User: Which surface of the target, the thiosulfate sulfurtransferase GlpE from Staphylococcaceae, does this nanobody cover? Here are the two chains, each numbered sequentially from its first residue.

Target: MDINISQIDTVQKDDNSVIIDVRETDELELTGFLPGAVHYPMSTFNLDESSLDKDKSYYLVCKAGGRSKRVQEYMQSHGYEAHNVEGGMMEYTGPRNYIR

Starting nanobody: QVQLQESGGGLVQAGGSLRLSCAASGSIFSDADVGWYRQAPGKLRELVAAILSDGITTYADSVKGRFTISRDNAKNTVYLQMNSLKAEDTAVYYCNAELFEGLLSVEYWGQGTQVTVSS

This is the structural model for those sequences.
């Protein structure tokens, strides 16, 4: 079940959930990113080479929900529980971490 | 190769409305994620509205409730209806289309259309 970014704080508090930011590094540098998110750019996303645990629930975030939807579909077709975060970082209003 | 052409910009008084159009040279919009970006002088280009290939729309807070993005696949055109315009909306507006094959993507950009909001 996909969620909207306005619900992301519930996901951030869930120990069995992992937020993945699939944007490119320069986007994170420019705008910051969600606290606790794992950075895994769509351009290099590869489940065969990942250490991602199939027992976790994954929530995919990008700028506006487009790229993250494609990653969500890719993960789900490979047996992962994956959810898209609609609205993305452009609609996010909470605290951000930044790359120094 | 796909080309995007924006139209509908111009000079408008604050409180007024404009509708921007983005027409594609190929039949791509039924499969594309399409966004409207804007760039004011001295500012970074920002995404203001997006319509995804599945029809989900997303808006920046600064335009939510005032701007509406829509797609007409038969005309291969995406629109941005801009209502209650403010001076802060003055910018060059760019159309962007992103097509995906799996996790690979191709982006197309238009050349932009100027929107100027006078008080």

Advisor: It covers a patch built from loops and helix ends, with both greasy and charged parts. On the target, M42, F45, V71 and Y74 form a mostly hydrophobic area beside the basic R67 and R70. Nearby lies the small-residue stretch A64, G65 and G66, next to K63. Further along come E86, G87, M90 and the acidic E91.

The nanobody's CDR3 supplies L103, which packs against M42, F45, R70, V71 and Y74, and F100, which rests on M42, R67 and R70. D33 in CDR1 forms a salt bridge with R70. In CDR2, S53 hydrogen-bonds to R70, L52 lies on G65 and G66, and I56 meets E86. T58 hydrogen-bonds to the backbone of A64 and touches G87, M90 and E91, while the backbone of Y59 hydrogen-bonds to E91. From the framework, L44 touches L30, L47 covers K63 and M90, and K64 pairs with E91.

The structures, and every judgment of better or worse binding below, come from a prediction model; none has been measured in a laboratory.

User: The first step combines D33L in CDR1 with G102R in CDR3. How does the pair fare?

Advisor: It is strongly disfavored by the calculation, so the parent stays as it is. D33 had a salt bridge with R70, and G102 only grazed that same arginine. The model finds no definite placement for the variant, so new contacts can't be read. Leucine has no charge to offer R70, and R102 would add a positive charge near it; either could plausibly hurt, and the pair doesn't separate them.

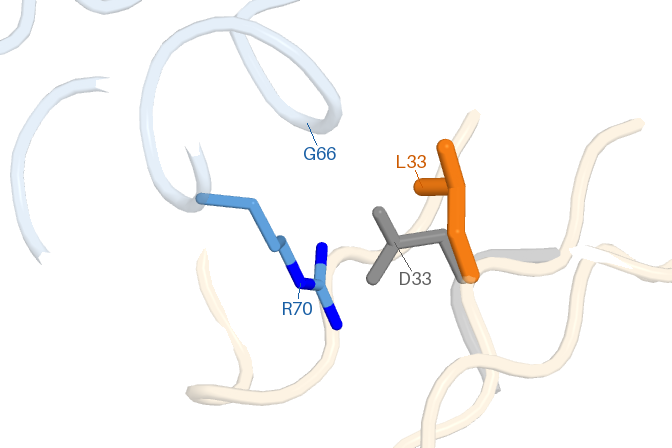
D33L, with the old side chain in gray and the new one in orange, laid onto the earlier design's pose beside target residues G66 and R70 in blue. These views use one predicted model apiece and draw its polar contacts as dashes; the text goes by what most predictions agree on, which may be fewer bonds.

User: What if position 102 in CDR3 takes an acid instead, with G102E alone?

Advisor: This mutation is favored by the calculation, and E102 joins the parent. Where glycine made only marginal contact with R70, the glutamate side chain now packs against the target's Y74. T58 also touches A64 more closely. A likely reason is simple reach: glycine has no side chain, and glutamate does.

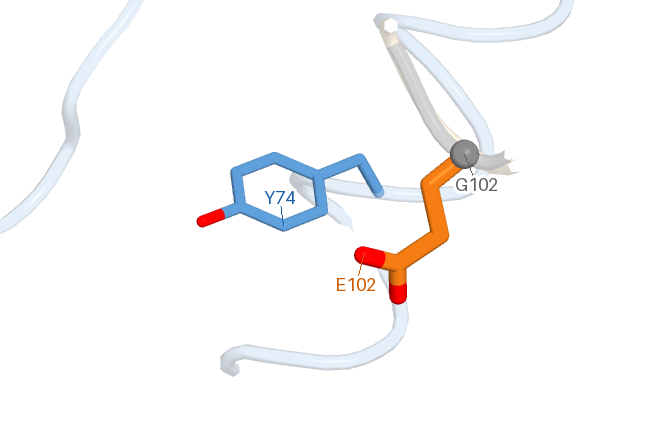
G102E beside target residue Y74.

User: The next pair is L52F in CDR2 and F100Y in CDR3. Does the parent change?

Advisor: No, the calculation strongly disfavors the pair. L52 sat on G65 and G66, and F100 on M42, R67 and R70, but the variant has no settled pose to compare with those contacts. Phenylalanine is bulkier than leucine, and tyrosine brings a polar hydroxyl to a spot that held a purely hydrophobic ring. Either change may be to blame.

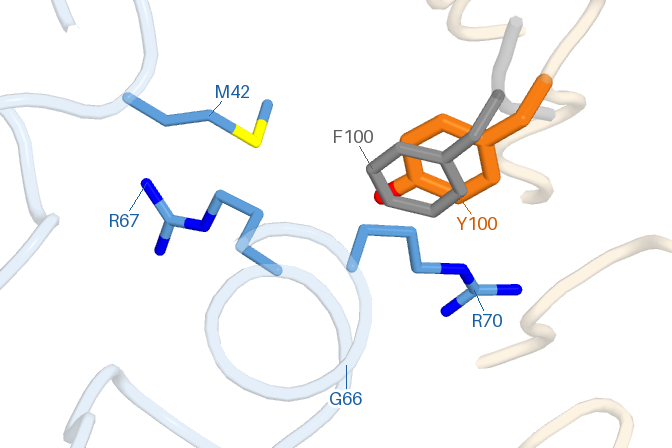
F100Y, laid onto the earlier design's pose, with target residues M42, G66, R67 and R70.

User: Now A50E, in CDR2, comes with E102Q, which keeps the length of the side chain at 102 but removes its charge.

Advisor: Together they are disfavored by the calculation, and the parent keeps A50 and E102. Residue 50 makes only slight contact with A64 before and after. Q102 loosens its hold on Y74 and grazes R70. Elsewhere the nanobody's Y37 gains a hydrogen bond to K63, and D54 a salt bridge with K69, yet the result is still worse. The contacts don't explain that well, though losing a negative charge near R70 may contribute.

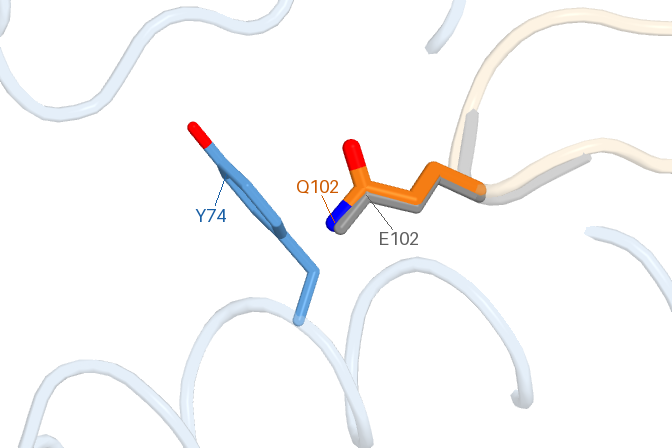
E102Q beside target residue Y74.

User: Two neighbors in CDR2 shrink together: T57A and T58S. What does that do?

Advisor: The pair is favored by the calculation, so A57 and S58 enter the parent. That is surprising from the contacts alone. T58 loses its hydrogen bond to the backbone of A64 and its packing on A64, G87 and M90, leaving S58 against E91 only. Residue 57 merely brushes E91 either way. The one visible gain is the nanobody's A60 packing on M90, which hardly seems enough to account for the result.

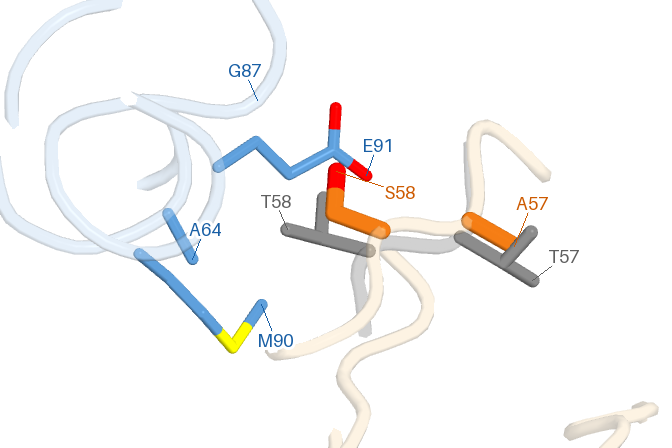
T57A and T58S near target residues A64, G87, M90 and E91.

User: At the tip of CDR3, L103F swaps one hydrophobic side chain for a larger, aromatic one. Is there room?

Advisor: Probably not: the mutation is strongly disfavored by the calculation, and L103 remains in the parent. F103 still reaches the same five target residues, M42, F45, R70, V71 and Y74, so a contact list alone would miss the problem. The nanobody's A60 and E102 lose their packing on M90 and Y74. The extra bulk of the ring is the likeliest cause.

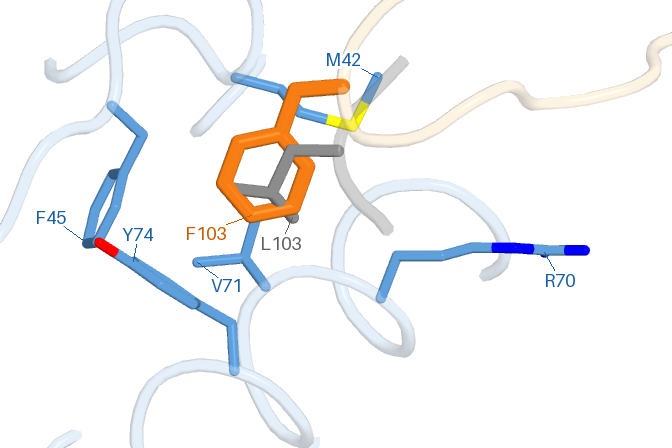
L103F among target residues M42, F45, R70, V71 and Y74.

User: Suppose both neighbors in CDR3 become basic, with E102R and L103K?

Advisor: That is strongly disfavored by the calculation, and the parent is kept. E102 had packed on Y74 and L103 on the greasy patch around it, whereas the variant gets no clear placement. Lysine puts a charge where a hydrophobic side chain was buried against the target, and both new residues add positive charge close to R70. The step can't say which matters more.

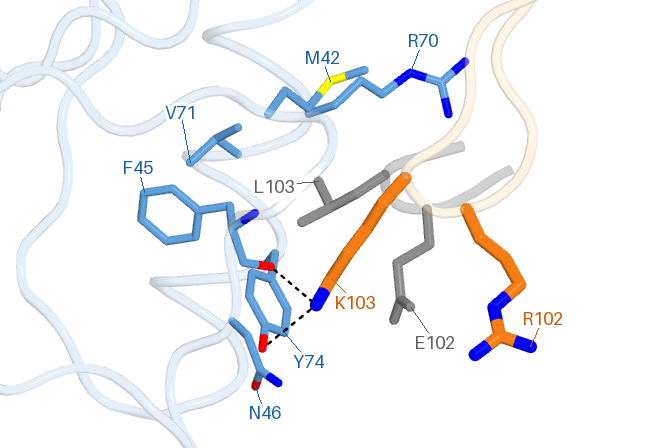
E102R and L103K near target residues M42, F45, N46, R70, V71 and Y74.

User: S58D in CDR2 comes with L103I in CDR3, a change that keeps the side chain hydrophobic and equal in size. Is that gentler?

Advisor: Not by this prediction: the pair is strongly disfavored by the calculation, and nothing carries forward. S58 touched E91, and L103 filled the patch from M42 to Y74; the model now gives no dependable pose. D58 would bring a negative charge towards the acidic E91, a plausible source of repulsion. Whether isoleucine's different shape also hurts can't be told from this pair.

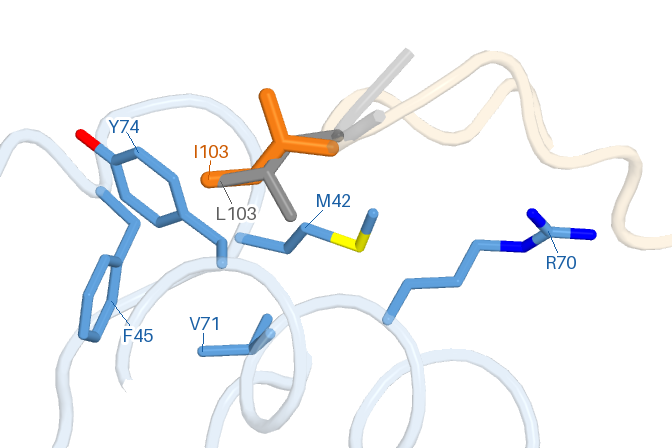
L103I with target residues M42, F45, R70, V71 and Y74.

User: E98R reverses a charge in CDR3. What happens there?

Advisor: It is strongly disfavored by the calculation, so E98 stays in the parent. In the parent, E98 makes only light contact with R67, and the variant has no reliable placement. Even so, replacing an acid with a base beside an arginine probably turns attraction into repulsion. A residue with few direct contacts can still matter through its charge.

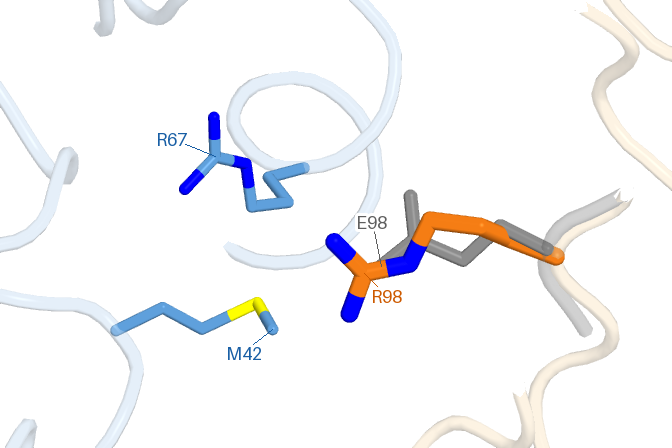
E98R, laid onto the earlier design's pose, with target residues M42 and R67.

User: Y59M, in CDR2, removes an aromatic ring and its hydroxyl. Does the interface miss them?

Advisor: Hardly: the mutation is neither favored nor disfavored by the calculation, and the parent keeps Y59. The contact with E91 is a hydrogen bond from the nanobody's backbone, and M59 keeps it. That presumably explains why the side chain can change so much at little predicted cost.

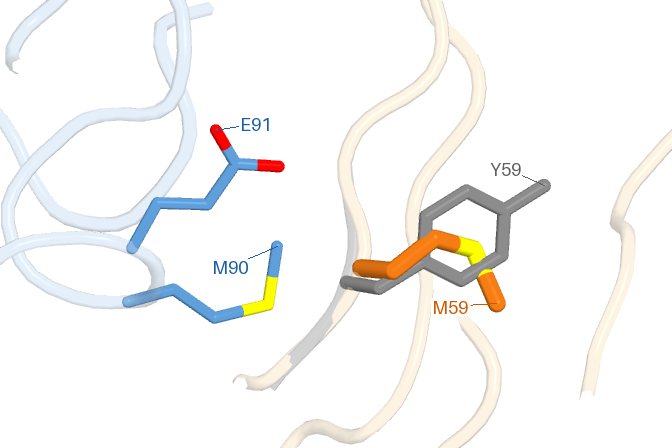
Y59M beside target residues M90 and E91.

User: V34F in CDR1 is joined by E102G, which returns position 102 to glycine. How do they score together?

Advisor: About level with the parent, so the calculation gives no reason to adopt them. V34 has no steady contact with the target, and neither does F34. G102 gives up the packing on Y74 and only skims R70, while contact with M90 passes from A60 to S58. The level result leaves the value of E102 less certain here, although V34F could be masking a loss.

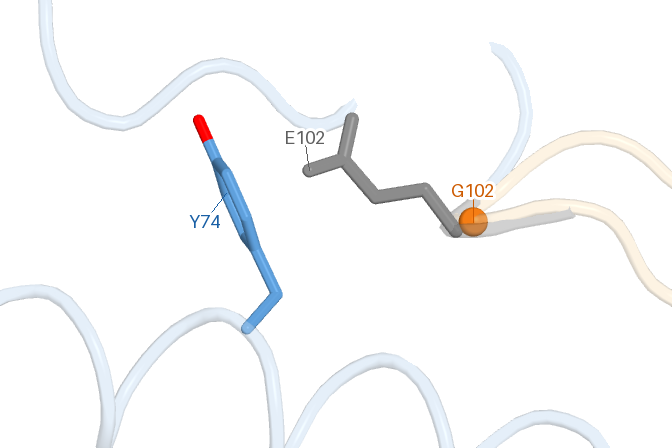
E102G near target residue Y74.

User: Two large aromatics arrive at once: S53W in CDR2 and L103Y in CDR3. Do they add useful surface?

Advisor: No, they are strongly disfavored by the calculation, and the parent is unchanged. W53 swaps a hydrogen bond to R70 for packing on K69 and R70. Y103 keeps only Y74 of L103's five partners. E98 gains salt bridges with K63 and R67, and E107 one with K63, but I56, A60 and E102 lose their packing. The lost hydrophobic contact at 103 is a likely cause, though W53 may share it.

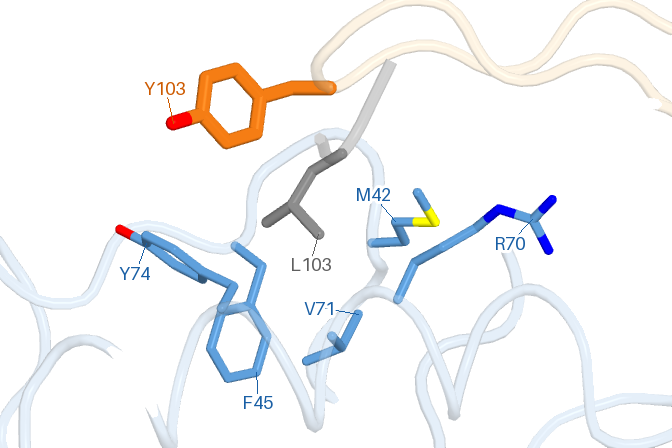
L103Y with target residues M42, F45, R70, V71 and Y74.

User: D33F, on its own, puts an aromatic ring in place of the CDR1 acid. Can the ring compensate?

Advisor: It can't in this model: the mutation is strongly disfavored by the calculation, and D33 stays. The parent's D33 forms a salt bridge with R70, while F33 leads to no well-defined pose. Phenylalanine cannot replace the negative charge, which is the likeliest reason for the loss. Here no second mutation clouds the reading.

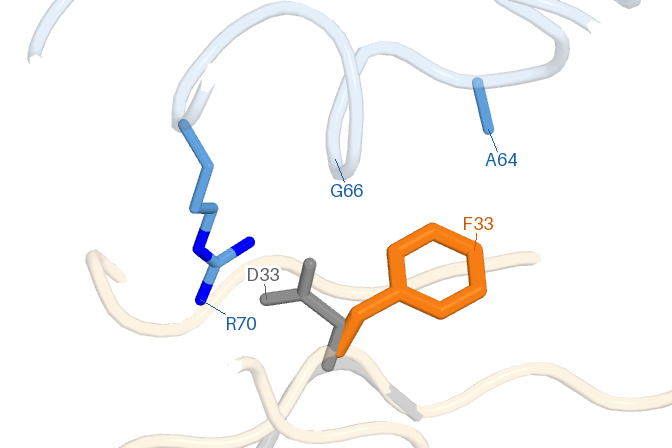
D33F, laid onto the earlier design's pose, near target residues A64, G66 and R70.

User: S58D and Y59G change adjacent CDR2 residues. What is the verdict?

Advisor: The pair is disfavored by the calculation, so S58 and Y59 remain in the parent. D58 still packs on E91, but now as one acid close to another. G59 loses the backbone hydrogen bond to E91 and just grazes M90 and E91, and E102 no longer packs on Y74. Repulsion between the acids is a reasonable explanation, with the loss at 59 possibly adding to it.

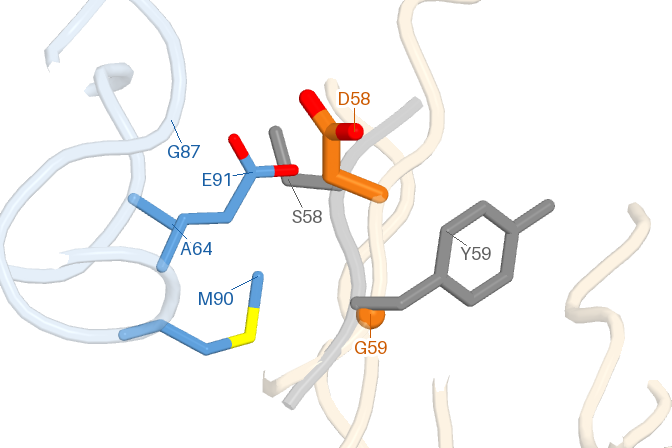
S58D and Y59G near target residues A64, G87, M90 and E91.

User: D31E in CDR1 and S53N in CDR2 are both modest changes. Do they matter?

Advisor: They do: the pair is favored by the calculation, and E31 and N53 enter the parent. Yet S53 had a hydrogen bond to R70 and N53 has only slight contact with it, while residue 31 grazes R70 before and after. The listed contacts therefore don't explain the gain, and the credit can't be divided between the two.

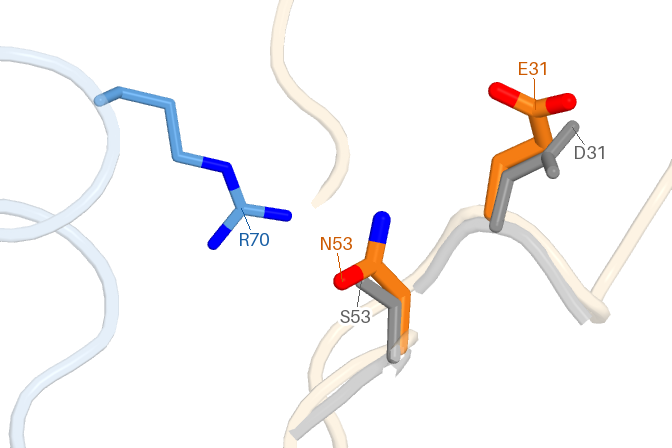
D31E and S53N beside target residue R70.

User: And I56N in CDR2 with L103Y in CDR3?

Advisor: This pair is strongly disfavored by the calculation, leaving the parent as it was. N56 only skims E86, where I56 had packed, and Y103 again holds on to Y74 alone. Y37 gains a hydrogen bond to K63 and S58 touches M90, but A60 and E102 lose their packing. Both mutations put polar groups where hydrophobic side chains had been, a plausible reason for the drop.

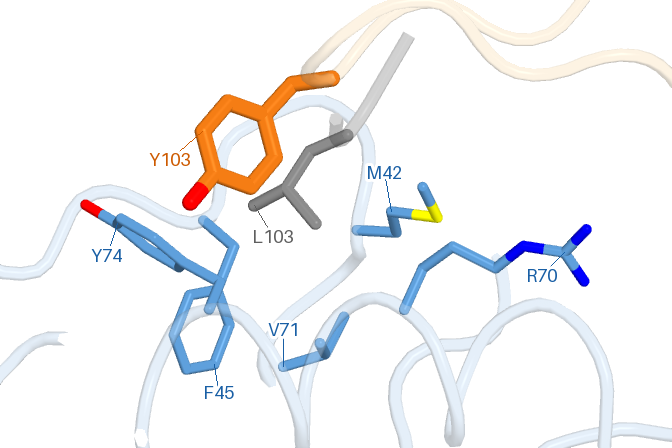
L103Y with target residues M42, F45, R70, V71 and Y74.

User: So which design comes out on top, and what does this target want?

Advisor: The best is the parent after D31E and S53N, which also carries G102E, T57A and T58S. It is strongly favored over the starting design by the calculation.

Final nanobody: QVQLQESGGGLVQAGGSLRLSCAASGSIFSEADVGWYRQAPGKLRELVAAILNDGIASYADSVKGRFTISRDNAKNTVYLQMNSLKAEDTAVYYCNAELFEELLSVEYWGQGTQVTVSS

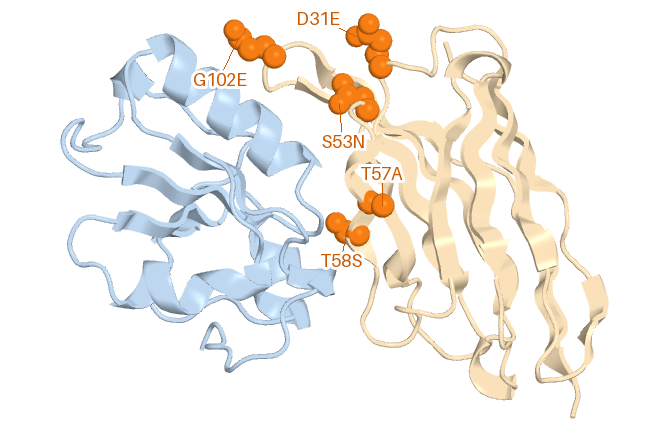
The whole final complex, with the target in pale blue, the nanobody in pale orange, and the side chains that differ from the start as orange spheres.

The predictions favor keeping leucine at 103, against the target's M42, F45, R70, V71 and Y74. Phenylalanine fails there alone, and tyrosine, lysine and isoleucine fail in company. They also favor an acid at 33 to pair with R70, and an acid at 98 near R67. Avoid putting positive charge there.

F100 and L52 are best left hydrophobic and unchanged, though they were only tested together. I56 also looks worth keeping, with less certainty, since I56N came alongside L103Y. Facing E91, a small neutral residue at 58 suits the model better than an acid. At 59 the backbone hydrogen bond seems to count for more than the side chain.

Glutamate at 102 helps when introduced alone, but the later return to glycine, made with V34F, costs nothing clear, so treat it as a useful option. Modest changes at 31 and 53 are favored as a pair, for reasons the contacts don't show. L47 and K64 hold contacts throughout the final interface but were never varied, so their importance remains an open question.